The target is a putative phage abortive infection protein from Enterobacteriaceae.

Target sequence, possibly a single domain of the protein: QNLSHYYRFLFNTFKFIDEAEVNDADKKRYANILRAQISNYELLMLFYNCLSEDGRKFQYYFEKYEVLDNLPVIKMAYKNHVLLVNKKCWGDNKQALELINCE

Starting nanobody (VHH), numbered sequentially rather than by an antibody scheme: QVQLVESGGGLVQAGGSLRLSCAASGFISDLAIFYWYRQAPGKEREWVAAILLALGLVRYADSVKGRFTISRDNAKNTVYLQMNSLKPEDTAVYYCNVRQIAGPFRFGDYWGQGTQVTVSA

Computed backbone of the complex, before any changes:
Amino acid sequence: QNLSHYYRFLFNTFKFIDEAEVNDADKKRYANILRAQISNYELLMLFYNCLSEDGRKFQYYFEKYEVLDNLPVIKMAYKNHVLLVNKKCWGDNKQALELINCE
Amino acid sequence: QVQLVESGGGLVQAGGSLRLSCAASGFISDLAIFYWYRQAPGKEREWVAAILLALGLVRYADSVKGRFTISRDNAKNTVYLQMNSLKPEDTAVYYCNVRQIAGPFRFGDYWGQGTQVTVSA
Repeated sequence: QNLSHYYRFLFNTFKFIDEAEVNDADKKRYANILRAQISNYELLMLFYNCLSEDGRKFQYYFEKYEVLDNLPVIKMAYKNHVLLVNKKCWGDNKQALELINCE
Repeated sequence: QVQLVESGGGLVQAGGSLRLSCAASGFISDLAIFYWYRQAPGKEREWVAAILLALGLVRYADSVKGRFTISRDNAKNTVYLQMNSLKPEDTAVYYCNVRQIAGPFRFGDYWGQGTQVTVSA
């Protein structure tokens, strides 16, 4: 499988939802449905993809829709990497917020 | 594993209407996006319309807004393109395409064989 097509499809699906002519509450609900289809390993790879120049545009959707809410931070190679993206991306992810808030 | 069959093309006079169908077989994800594309002879294939299947969210190319409508049946196995106020420049082979997440890290991109639409002056 070509991972660039996979990430591009995920990006375009978030974009499709974000640009829909529906209210913001419905956009959040649809984004949560999409987020629920992303496995832990996919989400981990997506996190590192968004740090690249090509994947940086994903960060807008990460912040707006709190995409990393369910990322299992214990599975990250370096847990301090949670600091590399905006706090909003993490939603209510307690593992990430504990690291961010302890500094 | 996914097969798409388009139907409903034909010859029609300018100002007329046609409804294209795209029948899908095989596994279609709830978050699949169906697309209609078209390709005129000697031209690049161009995007026409899209629908995010489970949510019913639709988008259109500027050239067809207000004239074309993409929709789905209640069973989620067929997508339609209603084409009204047809113009000679709408003449093309119309293709159905579905793109979806086919599993962890797996992307699926499937095309039909196309259906000819010819709009005479």

All structures and binding outcomes here are computed predictions, and none has been checked by experiment.

## Asp30→Ala and Phe107→Tyr

The binder's Asp30, in CDR1, has no steady contact with the target, while Phe107, in CDR3, rests against target His5, Tyr6 and Phe9. Do Asp30→Ala and Phe107→Tyr affect binding?

They seem to: predicted binding improves, and this variant becomes the parent sequence. Tyr107 keeps the same aromatic neighbours, and Ala30 grazes target Gln37. Either shedding a charge or adding a hydroxyl could help, but their effects cannot be separated.

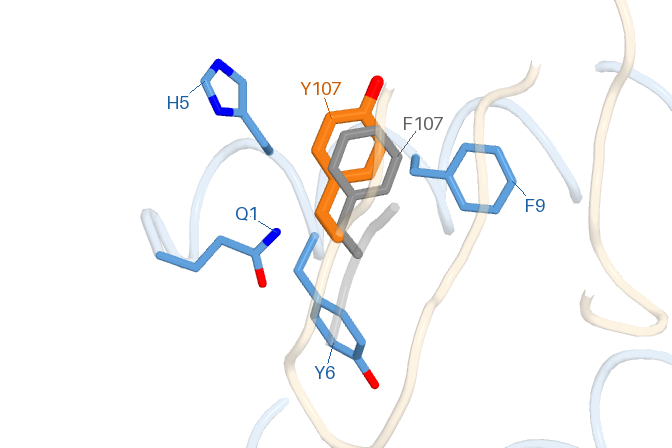
Phe107→Tyr beside target Gln1, His5, Tyr6 and Phe9, with the old side chain gray, the new one orange and target residues blue. These views use one predicted model apiece and draw its polar contacts as dashes; the text follows the consensus of the predictions, so the two can differ.

## Arg99→Asn

The binder's Arg99, in CDR3, lies against target Phe9. Is Arg99→Asn affinity-enhancing, affinity-reducing or affinity-neutral?

It is predicted to reduce affinity, so the parent sequence stays. Asn99 still meets Phe9, but a short, neutral amide may cover an aromatic ring less well than arginine's long chain and flat, charged tip.

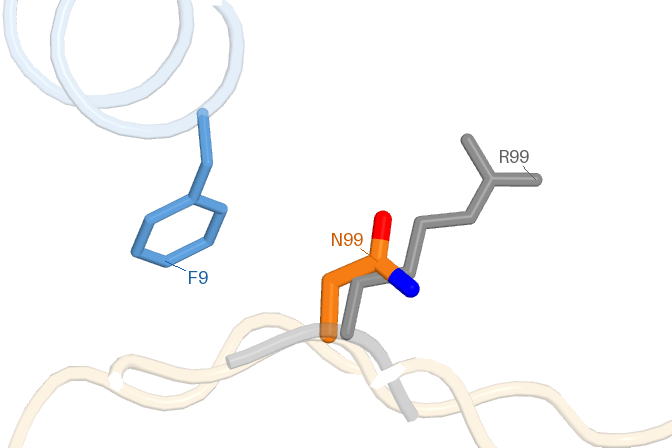
Arg99→Asn beside target Phe9.

## Leu52→Ala and Gly103→Val

In CDR2, the binder's Leu52 contacts target Thr13, Phe16 and Ile17, and in CDR3, Gly103 brushes target Glu42. Do Leu52→Ala and Gly103→Val give the target a stronger partner than the parent sequence?

No, a weaker one is predicted, and both are dropped. Ala52 reaches only Phe16, and Val103 just skims Gln37 and Glu42. Lost hydrophobic packing is a plausible cause, though replacing a flexible glycine could also strain the loop.

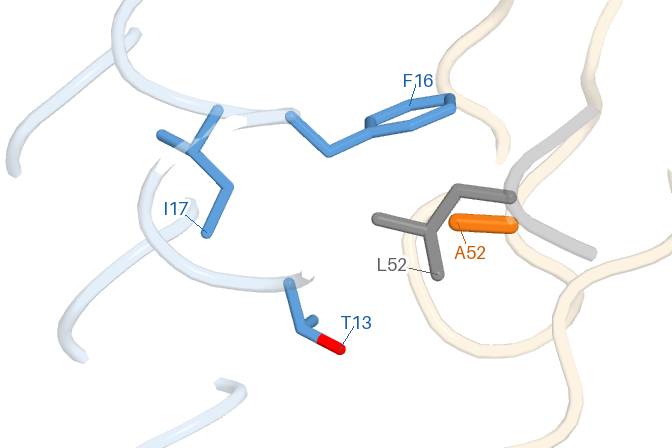
Leu52→Ala beside target Thr13, Phe16 and Ile17.

## Gln100→Asp

The binder's Gln100, in CDR3, makes only glancing contact with target Phe9. Does Gln100→Asp affect binding?

It appears to: modelled binding weakens, and Gln100 stays. Asp100 is just as peripheral, but the binder's Ile33, Leu52 and Leu55 lose contact with target Phe9, Thr13 and Ile17, respectively. The new charge may shift the loops indirectly.

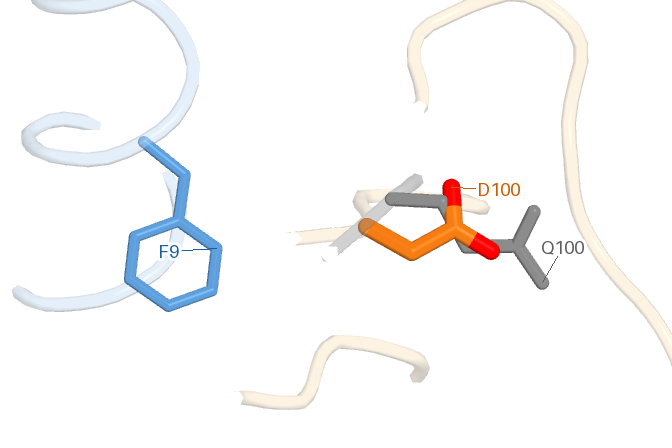
Gln100→Asp beside target Phe9.

## Leu57→Phe

The binder's Leu57, in CDR2, sits among target Phe16, Ile17, Ala20 and Tyr30. Would Leu57→Phe count as enhancing, reducing or neutral for affinity?

Reducing, by prediction, so Leu57 remains. Phe57 touches the same residues, but the binder's Leu55 loses target Ile17. The larger, rigid ring may fit this hydrophobic patch less comfortably.

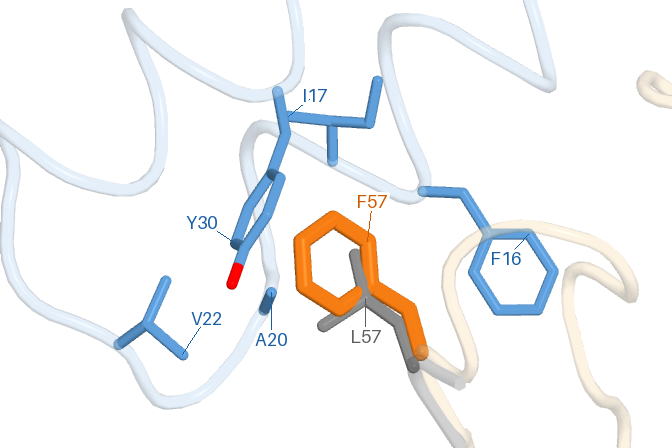
Leu57→Phe among target Phe16, Ile17, Ala20, Val22 and Tyr30.

## Ile33→Val and Leu57→Ala

The binder's Ile33, in CDR1, leans on target Phe9 and Phe16, and Leu57 meets Phe16, Ile17, Ala20 and Tyr30. Do Ile33→Val and Leu57→Ala make a stronger partner?

No, the computed partner is weaker, and neither change is kept. Val33 holds only Phe16, while Ala57 scarcely reaches Phe16 and Ala20. The binder's Leu31 picks up the target's own Ile33, but Leu55 loses it, and Leu52 loses target Thr13. Shortening both side chains probably leaves the hydrophobic surface underfilled.

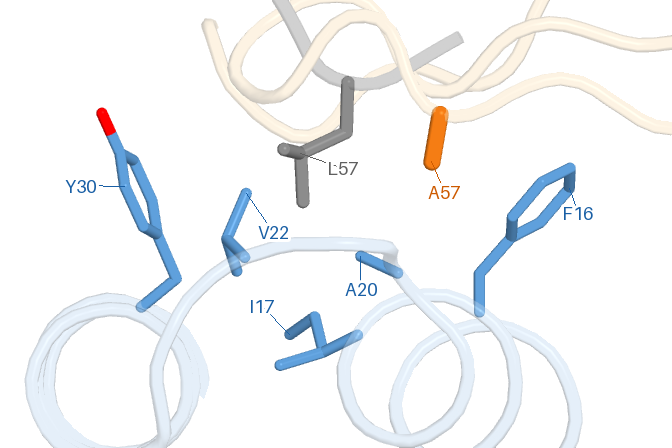
Leu57→Ala among target Phe16, Ile17, Ala20, Val22 and Tyr30.

## Tyr107→His

The binder's Tyr107 lies against target His5, Tyr6 and Phe9. Does Tyr107→His make a difference to binding?

It seems to: predicted binding weakens, so the tyrosine stays. His107 keeps His5 and Tyr6 but misses Phe9, while the binder's Phe105 loses target Tyr6 and Leu55 loses Ile17. A smaller, more polar ring probably covers this aromatic cluster less well.

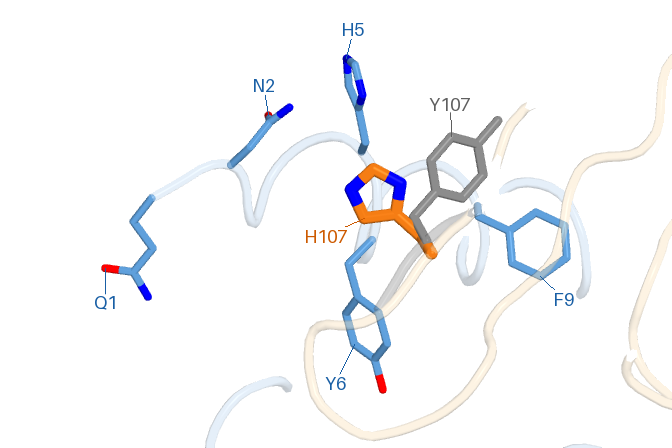
Tyr107→His beside target Gln1, Asn2, His5, Tyr6 and Phe9.

## Leu55→Val

The binder's Leu55, in CDR2, touches target Ile17, Tyr30 and Ile33. Does Leu55→Val enhance affinity, reduce it or leave it alone?

It is predicted to enhance affinity, and this variant becomes the parent sequence. Val55 keeps target Tyr30 and Ile33 but gives up Ile17, and the binder's Ala30 settles against target Gln37. A hydrophobic side chain branched close to the backbone may suit this loop better, though the contacts alone do not explain the gain.

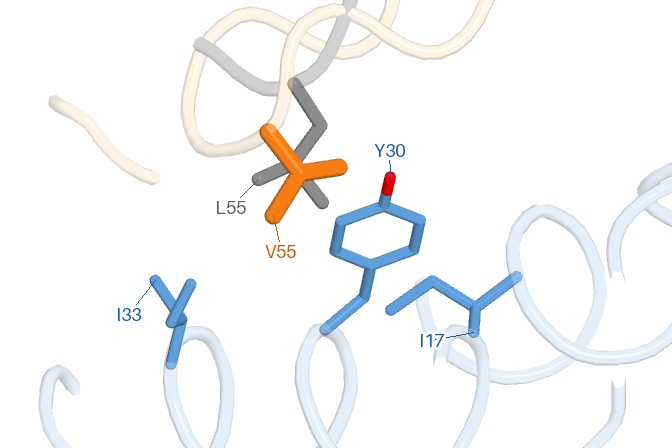
Leu55→Val beside target Ile17, Tyr30 and Ile33.

## Ile33→Tyr and Tyr107→Leu

The binder's Ile33 contacts target Phe9 and Phe16, and Tyr107 contacts His5, Tyr6 and Phe9. Does the target gain a stronger partner from Ile33→Tyr and Tyr107→Leu?

No, a far weaker one in the prediction, and the parent sequence stands. Tyr33 adds packing and a hydrogen bond with target Thr13, but Leu107 misses Tyr6. The binder's Ala50 and Arg99 also lose target Phe16 and Phe9, respectively. Crowding at 33, the missing ring at 107, or both may outweigh the new bond.

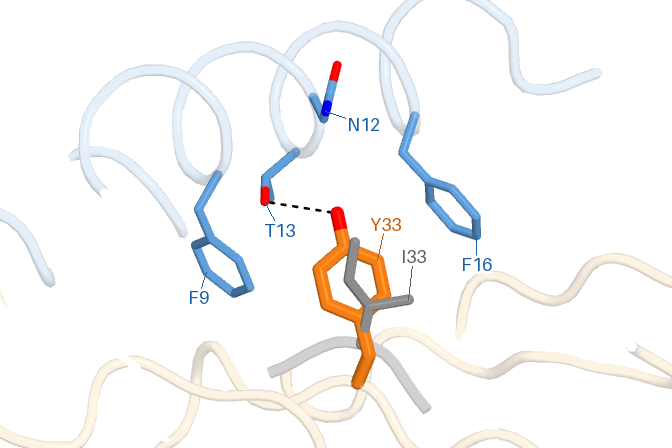
Ile33→Tyr beside target Phe9, Asn12, Thr13 and Phe16.

## Leu31→Ile

The binder's Leu31, in CDR1, rests on target Leu34 and Gln37. Does Leu31→Ile affect binding?

It doesn't appear to: predicted binding is about the same, and Leu31 is retained. Ile31 meets the same residues, suggesting that this spot accepts either shape of a similarly sized hydrophobic side chain.

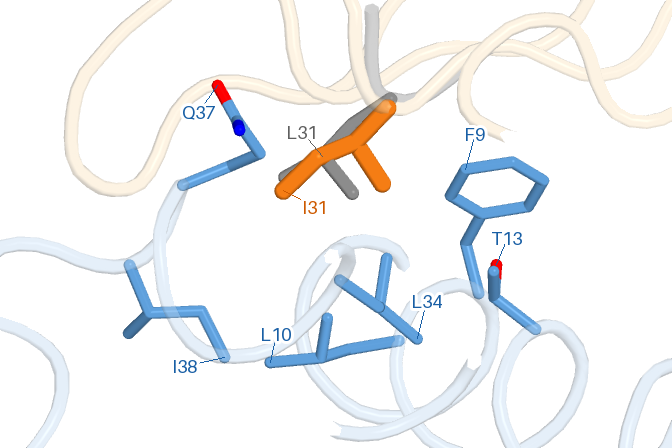
Leu31→Ile near target Phe9, Leu10, Thr13, Leu34, Gln37 and Ile38.

## Leu52→Met and Val58→Leu

In CDR2, the binder's Leu52 sits against target Thr13, Phe16 and Ile17, and Val58 grazes Phe16. Are Leu52→Met and Val58→Leu together affinity-enhancing, affinity-reducing or affinity-neutral?

Affinity-reducing, as modelled, so both are set aside. Met52 keeps leucine's partners, while Leu58 has no steady target contact. Methionine's flexibility or altered support for the loop at 58 could be responsible, but the contacts offer little explanation.

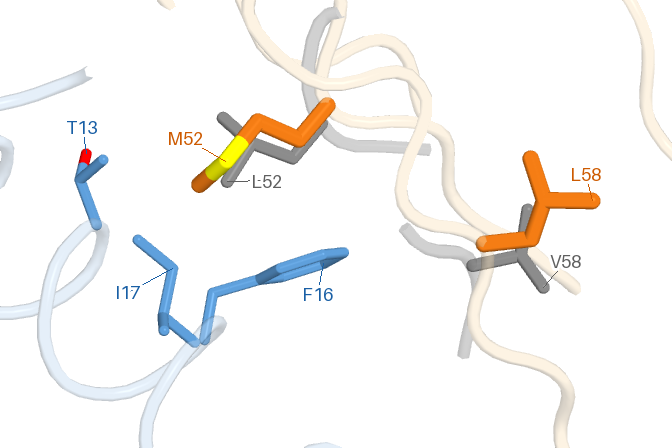
Leu52→Met and Val58→Leu near target Thr13, Phe16 and Ile17.

## Arg59→Phe and Gly103→Asn

The binder's Arg59, in CDR2, lies along target Phe16 and forms a salt bridge with Glu19, while Gly103 brushes Glu42. Do Arg59→Phe and Gly103→Asn yield a stronger partner?

No, a much weaker one is expected, and neither is adopted. The variant cannot be placed reliably on the target, so its contacts are unknown. Phenylalanine cannot form the salt bridge, a likely cost, although losing Gly103 may matter too.

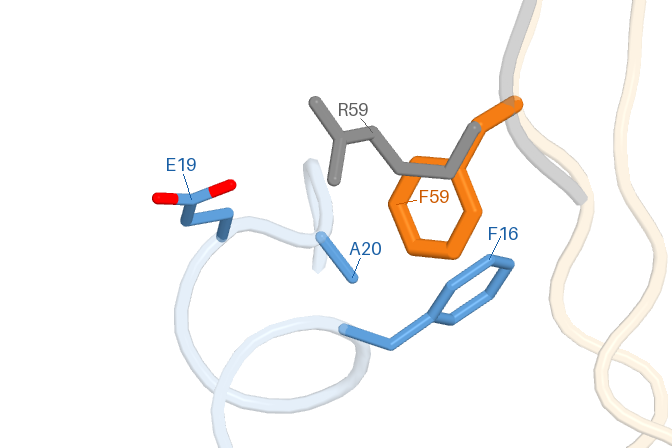
Arg59→Phe beside target Phe16, Glu19 and Ala20, with the variant laid onto the parent sequence's pose.

## Ala54→Leu and Ile101→Thr

The binder's Ala54, in CDR2, only just reaches target Ile33, and Ile101, in CDR3, contacts target Tyr6 and Phe9. Do Ala54→Leu and Ile101→Thr alter binding?

They seem to: computed binding improves, making this variant the parent sequence. Leu54 spreads across target Ile33, Leu34 and Gln37, and Thr101 keeps both aromatic partners. Meanwhile, the binder's Ala30 loses its packing with target Gln37, Tyr107 loses Tyr6, and Phe105 loses a backbone hydrogen bond to Glu42. Leucine's added hydrophobic cover may outweigh these losses, but neither change is tested alone.

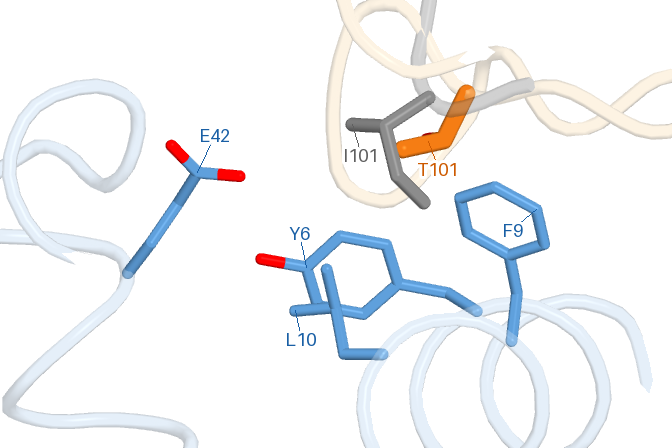
Ile101→Thr beside target Tyr6, Phe9, Leu10 and Glu42.

## Val55→Asp

The binder's Val55 nestles against target Tyr30 and Ile33. Is Val55→Asp enhancing, reducing or neutral for affinity?

Strongly reducing, by prediction, so Val55 stays. No dependable bound arrangement emerges. Pressing a carboxylate against these largely nonpolar residues would probably strip away its water without supplying an opposite charge.

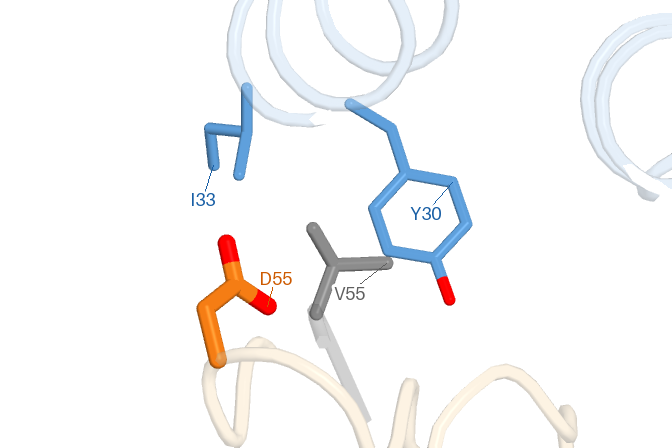
Val55→Asp beside target Tyr30 and Ile33.

## Ala32→Asn and Arg59→Ser

The binder's Ala32, in CDR1, skims target Phe9, and Arg59 contacts Phe16 while pairing with Glu19. Do Ala32→Asn and Arg59→Ser give the target a stronger partner?

No, a far weaker one is predicted, and both are discarded. How this variant would sit on the target is uncertain. Serine lacks arginine's reach and charge, and the similar result with Phe59 points toward the salt bridge, though both variants carry a second change.

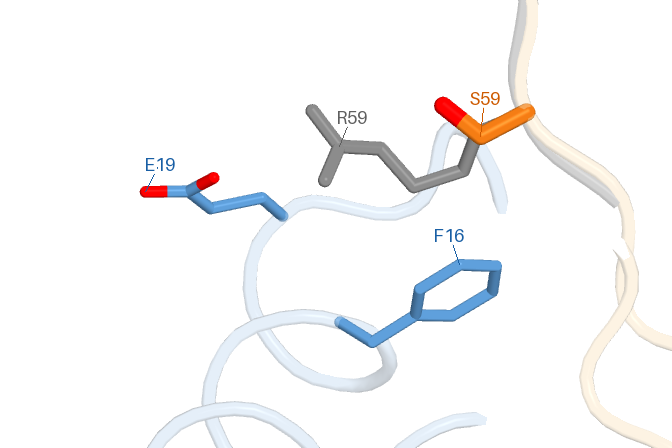
Arg59→Ser beside target Phe16 and Glu19, with the variant laid onto the parent sequence's pose.

## Ala50→Tyr and Phe105→Asp

The binder's Ala50, in CDR2, sits against target Phe16, and Phe105, in CDR3, against target Leu3. Do Ala50→Tyr and Phe105→Asp influence binding?

They appear to: modelled binding weakens sharply, and the parent sequence stands. The binder adopts a different pose, in which Tyr50 touches target Val22 and hydrogen-bonds to Asp26 and the backbone of Asn23, while Asp105 forms a salt bridge with target Arg8. A bulky ring at 50 or a charge at 105 may disrupt the earlier fit, and the new polar bonds apparently do not compensate.

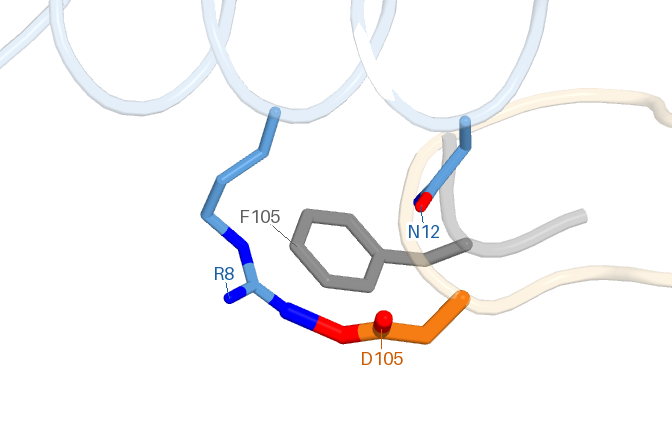
Phe105→Asp beside target Arg8 and Asn12, with the old binder laid onto the new pose.

## Leu52→Asp and Pro104→Lys

The binder's Leu52 covers target Thr13, Phe16 and Ile17, while Pro104, in CDR3, meets target Tyr6, Glu42 and Met45. Do Leu52→Asp and Pro104→Lys enhance affinity, reduce it or leave it unchanged?

They are predicted to reduce it greatly, and neither is kept. The modelling settles on no trustworthy complex. Both changes put charge where a nonpolar side chain sat, and removing proline may also loosen CDR3, so either could be responsible.

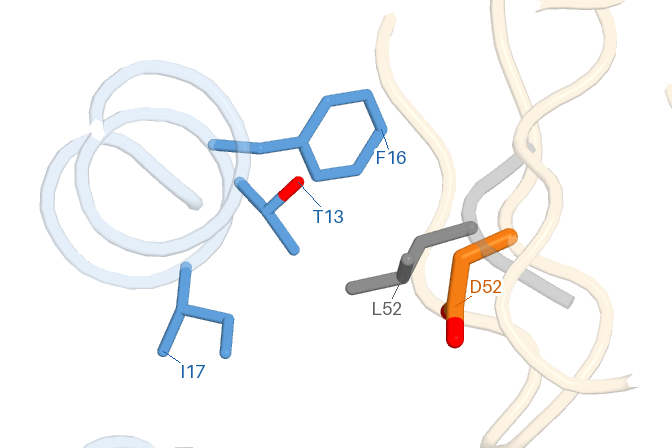
Leu52→Asp beside target Thr13, Phe16 and Ile17, with the variant laid onto the parent sequence's pose.

## Val55→Ile

The binder's Val55 contacts target Tyr30 and Ile33. Does Val55→Ile make a stronger partner than the parent sequence?

No, a roughly equivalent one is predicted, and valine remains. Ile55 keeps both contacts and also reaches target Ile17, with no evident benefit. Like valine, it is hydrophobic and branches next to the backbone, which may matter more here than reach.

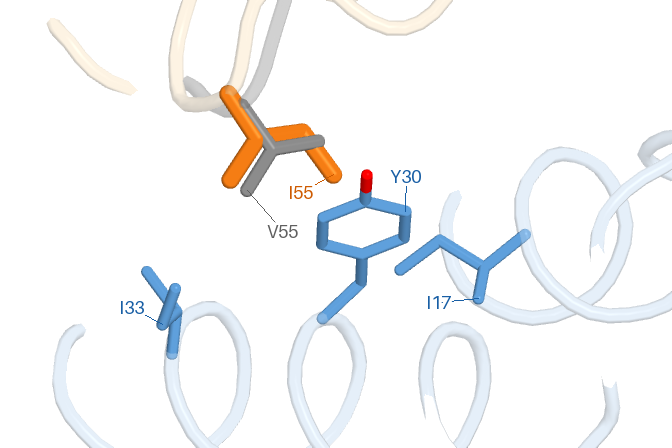
Val55→Ile beside target Ile17, Tyr30 and Ile33.

## Ile33→Trp and Val58→Ile

The binder's Ile33 rests on target Phe9 and Phe16, and Val58 lightly touches Phe16. Do Ile33→Trp and Val58→Ile affect binding?

They seem to: predicted binding weakens, so neither is carried forward. Trp33 adds packing and a hydrogen bond with target Thr13, and Ile58 stays marginal. However, the binder's Ala50 loses target Phe16, Leu52 loses Ile17, and the framework residue Lys65 loses its salt bridge with Glu21. Like Tyr33, the large ring may displace its neighbours, though a contribution from Ile58 cannot be excluded.

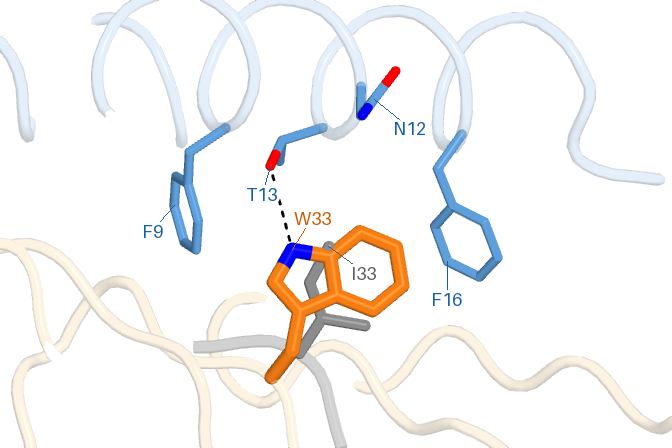
Ile33→Trp beside target Phe9, Asn12, Thr13 and Phe16.

## The overall best design

The best design carries Asp30→Ala, Ala54→Leu, Leu55→Val, Ile101→Thr and Phe107→Tyr. It is predicted to bind far better than the starting nanobody, and its interface is modelled with confidence.

Final sequence: QVQLVESGGGLVQAGGSLRLSCAASGFISALAIFYWYRQAPGKEREWVAAILLLVGLVRYADSVKGRFTISRDNAKNTVYLQMNSLKPEDTAVYYCNVRQTAGPFRYGDYWGQGTQVTVSA

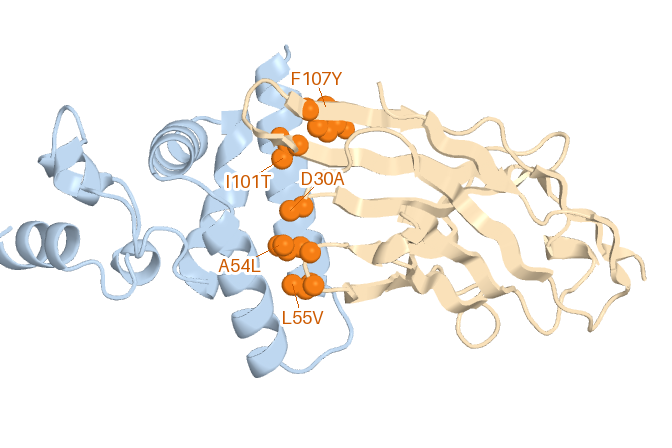
The whole final complex, with the target pale blue, the binder pale orange and side chains that differ from the start as orange spheres.

## What does this target want from a binder?

The predictions favor close-fitting, medium-sized hydrophobic side chains against the target's helices. The binder's Ile33, Leu52 and Leu57, with the small Ala50, surround target Phe16 and extend to Phe9, Thr13, Ile17 and Tyr30. Leu54 covers target Ile33, Leu34 and Gln37. Position 55 does best with valine or isoleucine, and position 31 takes leucine or isoleucine.

Around target His5, Tyr6 and Phe9, the predictions favor a CDR3 with a long Arg99 and an aromatic Tyr107, supported by Thr101 and Pro104, with Phe105 on target Leu3. Charge is favored where it has a partner: the binder's Arg59 with target Glu19, and Lys65 with target Glu21, though Lys65 itself is never varied.

On single changes, the predictions argue against aspartate at 55 or 100, asparagine at 99, phenylalanine at 57 and histidine at 107. Less certainly, because the changes come in pairs, they disfavor shrinking 33, 52 or 57, placing large rings at 33 or 50, adding charge at 52, 104 or 105, and replacing Arg59 or Gly103. They give little reason to pursue an extra hydrogen bond at the expense of the surrounding hydrophobic fit.